# Minibinder variants against a cyclophilin-like protein

The target is a cyclophilin-like domain-containing protein from Actinomycetes.

Target sequence: MKISITIGGERFSATIQDSAAGRDLVAQLPLTIDMTDHGSVEKTGPLPSPLSLAGQPDGADPEVGDVGYYAPGNDFVLYYGDQSYFPGIVIIGRLDGDAAGRIAGLEGAVTATVDVYAP

Starting binder sequence: MELSEEQKEMVREIMEAVLYRARTDPSFLRKEREFVRSGDYSMYRGLFRFYGEQKGIMSDEEADRLVDALKEEILRFVDEEFEEFLRRQ

Modelled complex:
């Protein structure tokens, strides 16, 4: 499943896993998400409804370019920096191409429009 | 508050992950310190609730009471980590 993420006129895409969590995310689209930096590694912002955690481990060690879901806070997450294992992280996809590097360069709070990818 | 061995392991695992992140991401440590000093323990509440539900070892109400019981220790933990970070600068 492919999604588009638009921030400030910049358009990115991501590939979402065909998991219960990934399907639940896509079912909520389109969304507008106000995102902020958490630490020096991620843009994060709230979802309106939780994602299913069926088949997911209790946590993950995200990689740069991962699309995540932080279950304890019900947050959509874009990882642009290296982070350690943390409980509650669910990896639900990957940013396409060089998106992580471009997202790392976006300073401060942003508003993301997230929708099903349309070519 | 009396905890089962599984509940104690949960607390240990959560606090170890928080400690590691605090030591490797100063921006995370600074923000977390600001939150707990203002009385905002929502990260810990969310983590304890999440893990308690996932393992089936703690209700949300028990998780909230546990955070309340640990607030002074959490604050001390975060303040000590921040002082240690400053000493390394």
């Amino acid at each position: 499943m492919k999604i588009s993420i638009t921030i400030g006129g910049e358009r990115f895409s991501a590939t979402i896993q065909d998991s219960a969590a990934g399907r639940d995310l896509v079912a909520q689209l389109p969304l507008t998400i106000d995102m902020t930096d958490h630490g020096s590694v991620e843009k994060t912002g709230p979802l309106p409804s939780p994602l299913s955690l069926a088949g997911q481990p209790d946590g993950a060690d995200p990689e740069v370019g991962d699309v995540g879901y932080y279950a304890p806070g019900n947050d959509f997450v874009l990882y642009y920096g290296d982070q350690s294992y943390f409980p509650g992280i669910v990896i639900i996809g990957r940013l396409d191409g060089d998106a992580a590097g471009r997202i790392a360069g976006l300073e401060g709070a942003v508003t993301a429009t997230v929708d099903v990818y349309a070519p | 508050m009396e905890l089962s061995e599984e509940q104690k392991e949960m607390v240990r695992e959560i606090m170890e992950a928080v400690l590691y992140r605090a030591r490797t991401d100063p921006s995370f440590l600074r923000k977390e310190r600001e939150f707990v000093r203002s009385g905002d323990y929502s990260m810990y509440r969310g983590l304890f609730r999440f893990y308690g539900e996932q393992k089936g070892i703690m209700s949300d109400e028990e998780a909230d009471r546990l955070v309340d019981a640990l607030k002074e220790e959490i604050l001390r933990f975060v303040d000590e980590e921040f002082e240690e970070f400053l000493r390394r600068q």

All structures and binding outcomes here are computed predictions rather than measurements.

Candidate 1. Were the binder to carry Arg21→Met and Phe28→Leu, how would it fare against the starting design, the first baseline? Result: Likely far worse. In the baseline, helix 1's Arg21 forms a salt bridge with target Glu42 and hydrogen bonds with target Gln83 and the His38 backbone, while helix 2's Phe28 rests against that histidine. Methionine cannot replace those polar links, which may explain the drop, but the candidate has no reliable modelled placement and neither mutation is isolated.

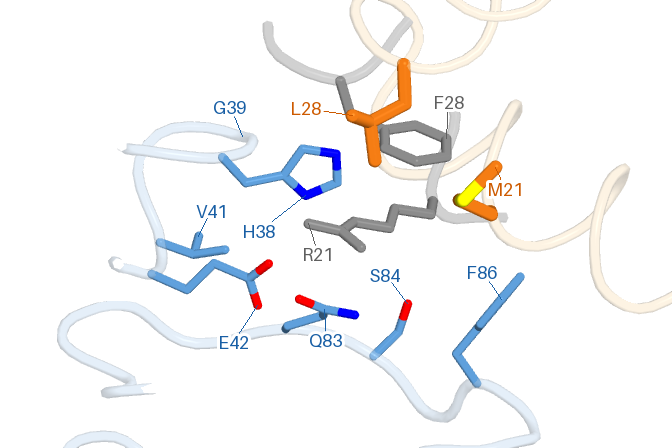
Binder Arg21→Met and Phe28→Leu near target His38, Glu42 and Gln83, with old side chains gray, new ones orange and target residues blue. These views use one predicted model apiece and draw its polar contacts as dashes; the text counts only contacts that most of the models share.

Candidate 2. What do Ala17→Glu and Leu47→Ala do to the strength of the complex? Result: They are predicted to weaken it greatly. Binder Ala17 in helix 1 and Leu47 in helix 3 both lie against target Phe86 and Pro87. The candidate's position is uncertain, but adding a charge beside this nonpolar patch while trimming its hydrophobic cover plausibly spoils the fit.

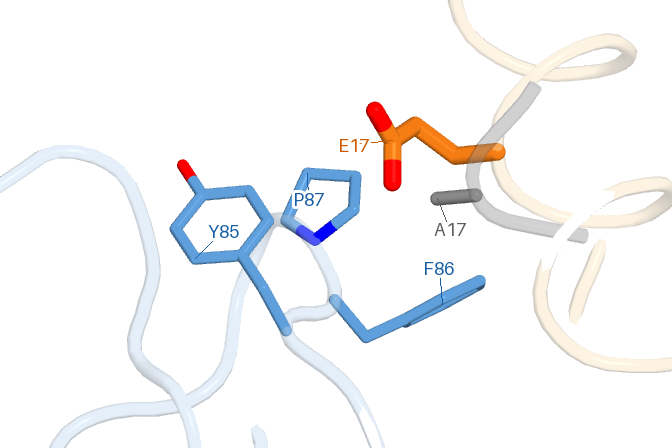
Binder Ala17→Glu beside target Tyr85, Phe86 and Pro87.

Candidate 3. Does the binder lose or gain affinity with Arg21→Glu alone? Result: It loses a great deal of predicted affinity. Binder Glu21 hydrogen bonds to target Gln83 and Ser84, but the salt bridge to target Glu42 is gone, and the like charges probably repel. Nearby, binder Asp25 loses its hydrogen bonds to target Ser40, and binder Ser27 leaves target Gly39.

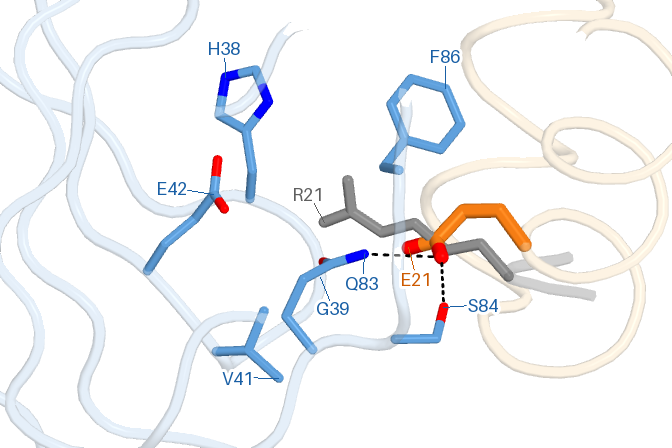
Binder Arg21→Glu among target Glu42, Gln83 and Ser84.

Candidate 4. How would a binder with Arg21→Phe and Lys55→Asp compare with the baseline? Result: Likely much worse. Both original residues form salt bridges, Arg21 with target Glu42 and helix 3's Lys55 with target Asp58. No dependable binding geometry emerges, perhaps because neither a neutral ring nor an acid can balance those negative charges.

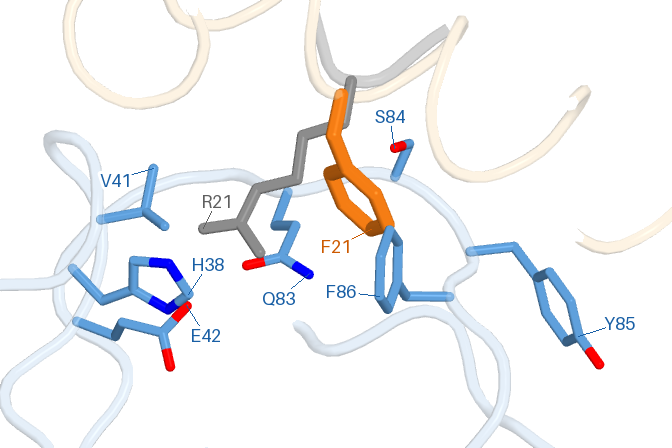
Binder Arg21→Phe, overlaid on the baseline's pose, near target His38, Glu42 and Phe86.

Candidate 5. What does Gly46→Ser do to the strength of the complex? Result: Nothing notable is predicted, so the baseline keeps glycine. Binder Gly46 in helix 3 only grazes target Pro72, whereas serine sits against it. There seems to be room for a small side chain, but little reward for adding one.

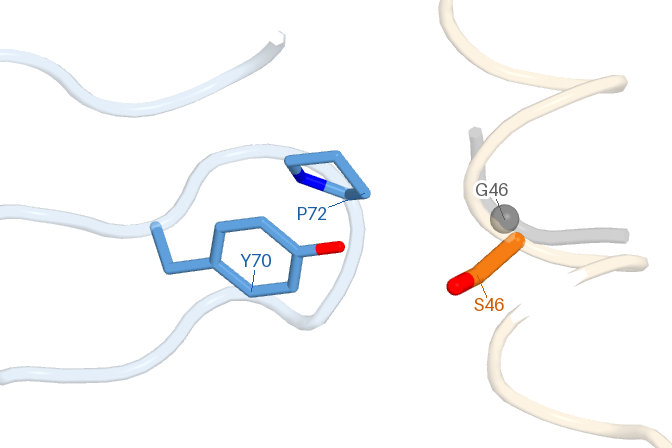
Binder Gly46→Ser beside target Tyr70 and Pro72.

Candidate 6. Is affinity lost or gained with Met10→Leu and Arg23→Ala? Result: Predicted affinity falls. Neither helix 1 position has a lasting contact with the target, before or after. Elsewhere, binder Tyr51 gains hydrogen bonds to the backbones of target Asp58 and Gly88, while binder Phe50 loses touch with that glycine. These shifts do not clearly explain the decline.

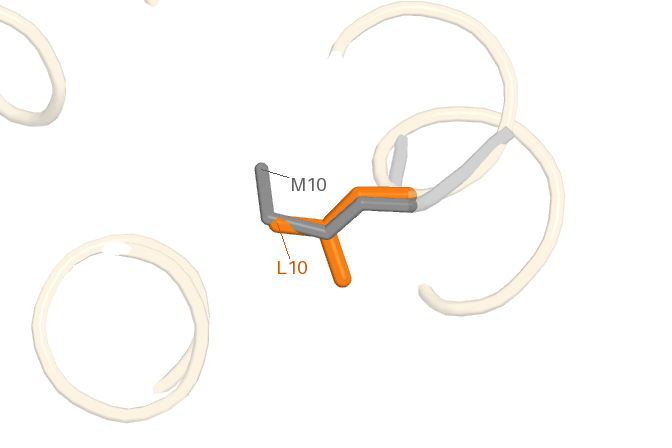
Binder Met10→Leu, with no target residue close enough to draw.

Candidate 7. Were the binder to carry Phe28→Leu and Phe50→Val, how would it fare? Result: Likely far worse than the baseline. Binder Phe28 meets target His38, and helix 3's Phe50 nestles among target Leu53, Asp58, Ala71, Pro72 and Gly88. Valine is probably too short to fill that pocket, although the candidate cannot be placed with confidence and the change at position 28 may also contribute.

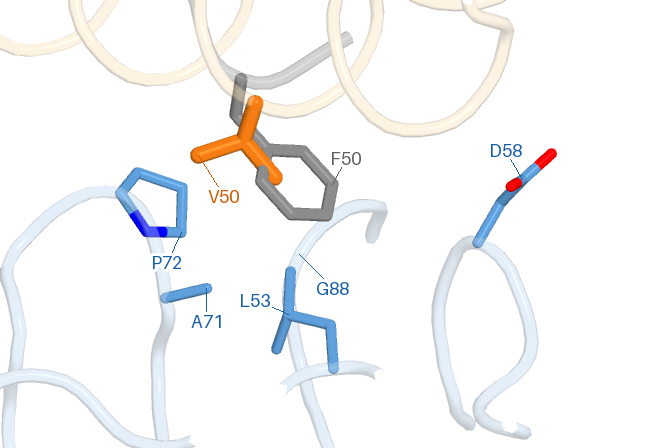
Binder Phe50→Val among target Leu53, Asp58, Ala71, Pro72 and Gly88.

Candidate 8. What does Thr24→Lys do to the strength of the complex? Result: It is predicted to strengthen it, and this candidate becomes the baseline. Binder Thr24, at the end of helix 1, makes no consistent contact with the target. Lysine reaches target Asp82, lying against it and forming a salt bridge. Its length and positive charge appear to bring an unused acidic loop residue into the interface.

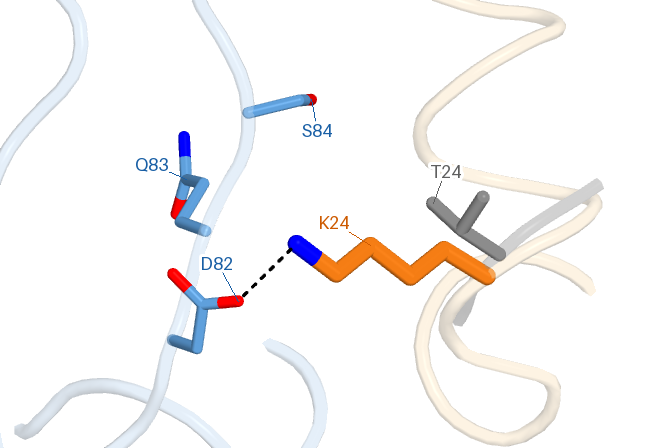
Binder Thr24→Lys near target Asp82, Gln83 and Ser84.

Candidate 9. Does the binder lose or gain affinity with Lys24→Arg and Phe50→Val? Result: It suffers a large predicted loss. The mutations affect binder Lys24's bridge to target Asp82 and binder Phe50's pocket, and the resulting complex is too uncertain to read. Arginine keeps the positive charge, so suspicion falls on valine, shared with candidate 7, though it is never tested alone.

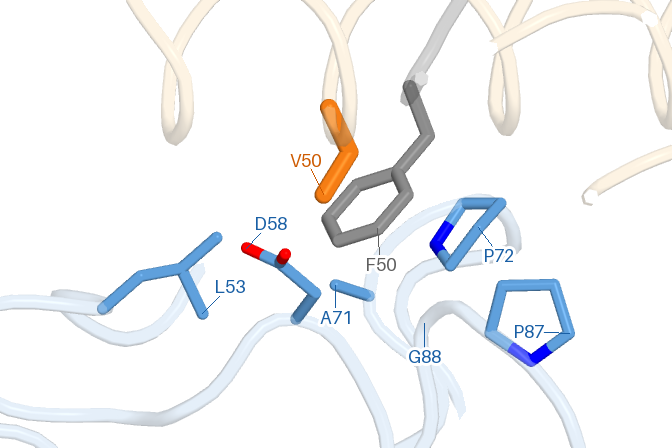
Binder Phe50→Val near target Leu53, Ala71, Pro72 and Pro87.

Candidate 10. How would a binder bearing Leu47→Phe and Phe50→Tyr fare against the baseline? Result: Likely much worse. Binder Leu47 covers target Phe86 and Pro87, and Phe50, a helical turn away, occupies the pocket by target Ala71 and Pro72. The candidate settles into no trustworthy arrangement. Extra bulk at 47 or a buried hydroxyl at 50 could disrupt a snug fit, but their effects cannot be separated.

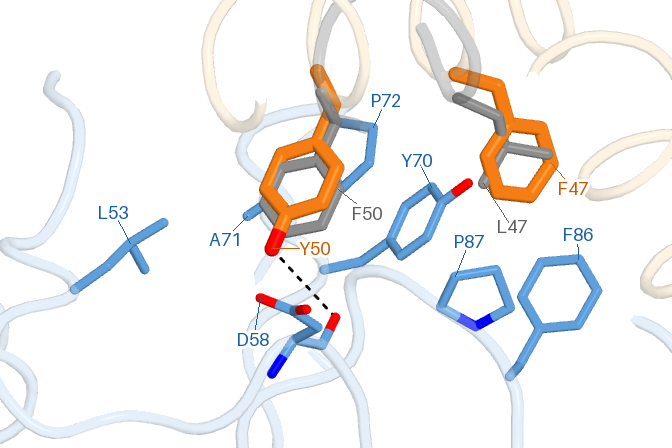
Binder Leu47→Phe and Phe50→Tyr near target Ala71, Pro72, Phe86 and Pro87.

Candidate 11. What does Phe50→Leu alone do to the complex? Result: It sharply weakens predicted binding. Leucine still touches target Ala71 and Pro72 but no longer reaches target Leu53, Asp58 or Gly88. Hydrophobicity alone therefore seems insufficient, and the pocket apparently needs the reach and flat face of the phenyl ring.

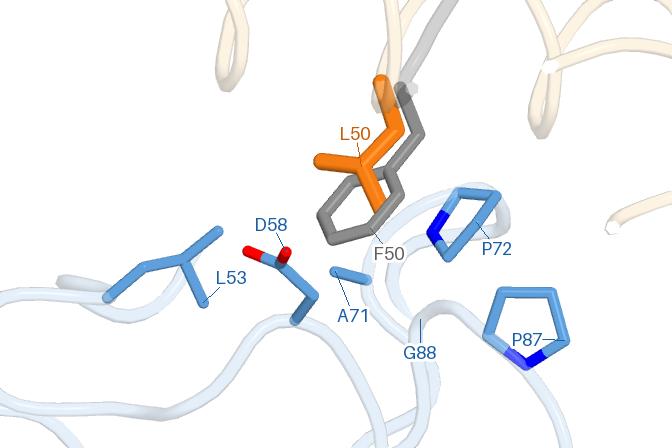
Binder Phe50→Leu among target Leu53, Asp58, Ala71, Pro72 and Gly88.

Candidate 12. Is affinity lost or gained with Tyr51→Leu? Result: Predicted affinity rises, and the mutation joins Lys24 in the baseline. Just before this change, helix 3's Tyr51 leans on target Pro87, and leucine keeps that contact while also meeting target Asp58. Binder Glu13 gains a hydrogen bond to target Tyr85 as well. The smaller side chain may let the binder seat more comfortably between these loops.

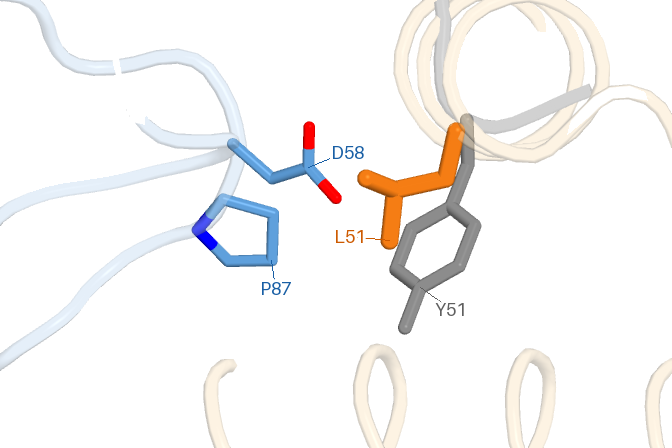
Binder Tyr51→Leu beside target Asp58 and Pro87.

Candidate 13. Were the binder to carry Glu32→Val and Met43→Phe, how would it fare? Result: Likely worse than the baseline. Helix 2's Glu32 brushes target His38, a contact valine lacks. Helix 3's Met43 skims target Tyr70 and Phe86, and phenylalanine presses more firmly on the latter. Binder Glu13, however, loses its hydrogen bond to target Tyr85. The added packing apparently brings no net benefit, and either mutation could be responsible.

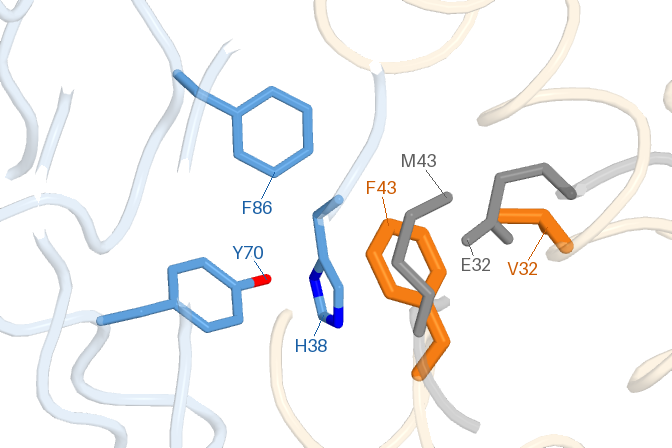
Binder Glu32→Val and Met43→Phe with target His38, Tyr70 and Phe86.

Candidate 14. What does Glu32→Pro do to the strength of the complex? Result: It is expected to weaken it severely. The faint contact with target His38 disappears, and binder Arg21 trades its hydrogen bond to that residue's backbone for bonds to target Ser84. Binder Ala17 and Glu13 release target Pro87 and Tyr85, respectively, while binder Phe28 picks up target Phe86. Proline lacks the backbone hydrogen that helices rely on, so it may distort helix 2 and shift the wider interface.

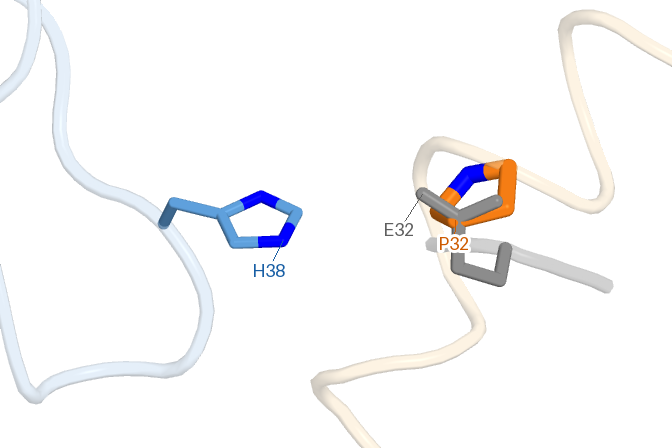
Binder Glu32→Pro near target His38.

Candidate 15. Does the binder lose or gain affinity with Arg21→Met and Phe28→Lys? Result: Computed affinity drops steeply. Met21 retains only arginine's contact with target Phe86. Binder Lys28 lies along target His38 and Gly39 and takes over the bridge to target Glu42 and the hydrogen bond to target Gln83. Yet binder Asp25 and Ser27 loosen their hold on the target's Gly39–Ser40 loop. Supplying the charge from another position does not seem to replace arginine's geometry.

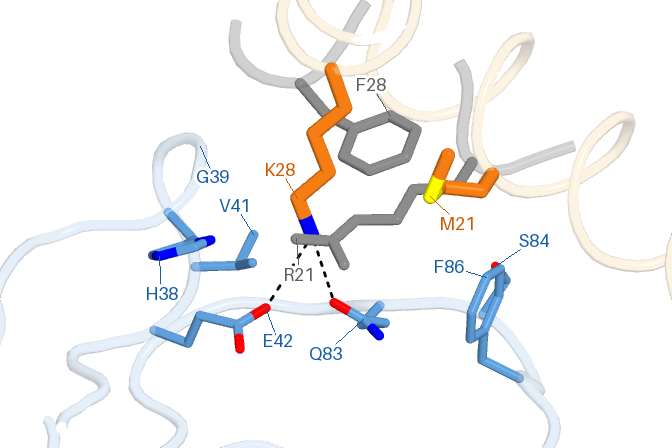
Binder Arg21→Met and Phe28→Lys near target His38, Glu42, Gln83 and Phe86.

Candidate 16. How would a binder with Tyr20→Arg and Phe77→Met compare with the baseline? Result: Likely better, and both mutations are kept. In helix 1, Arg20 rests against target Ser84 as tyrosine does, while position 77 in helix 4 has no persistent target contact either way. Binder Lys24 gains a hydrogen bond to the backbone of target Gln83, and binder Glu13 loses its bond to target Tyr85. A small repositioning of helix 1 may help, but neither mutation can take sole credit.

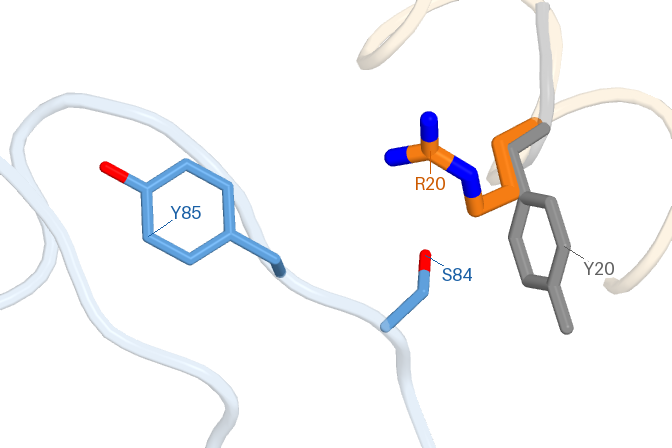
Binder Tyr20→Arg beside target Ser84 and Tyr85.

The best design overall is candidate 16, which carries Tyr20→Arg, Thr24→Lys, Tyr51→Leu and Phe77→Met. It is predicted to bind far better than the starting design, and its interface is modelled with confidence.

Final binder sequence: MELSEEQKEMVREIMEAVLRRARKDPSFLRKEREFVRSGDYSMYRGLFRFLGEQKGIMSDEEADRLVDALKEEILRMVDEEFEEFLRRQ

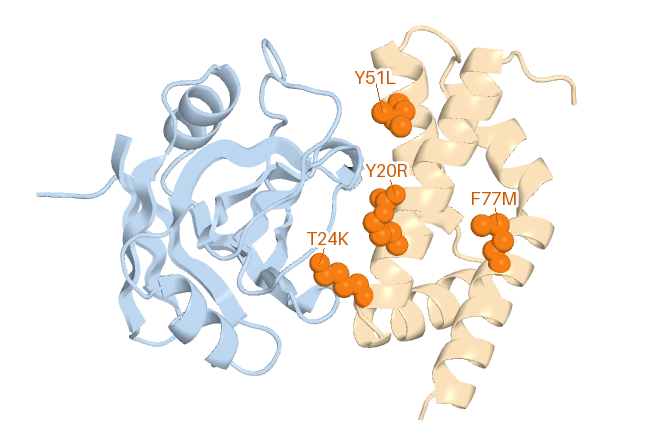
The whole final complex, with the target pale blue, the binder pale orange and side chains that differ from the start as orange spheres.

What does this target want from a binder? The predictions favor arginine at binder position 21, engaging target Glu42 and the His38 backbone, and phenylalanine at 50, filling the pocket by target Leu53, Ala71 and Pro72. Every candidate that replaces either is predicted to fare far worse. The favored design covers the target's Phe86–Pro87 patch with small and medium nonpolar side chains at 17, 18, 47 and 51, where leucine outranks tyrosine at the last. Around this core, binder Lys24 and Lys55 pair with target Asp82 and Asp58, and binder Asp25 hydrogen bonds to target Ser40. Binder Arg20 and Met77 are supported only as a pair.

The predictions disfavor an acid at 21, a smaller aliphatic residue at 50 and proline at 32. Less certainly, because the evidence comes from paired mutations, they also argue against an acid at 17 or 55, resizing Leu47, replacing Phe28 and adding a hydroxyl to Phe50.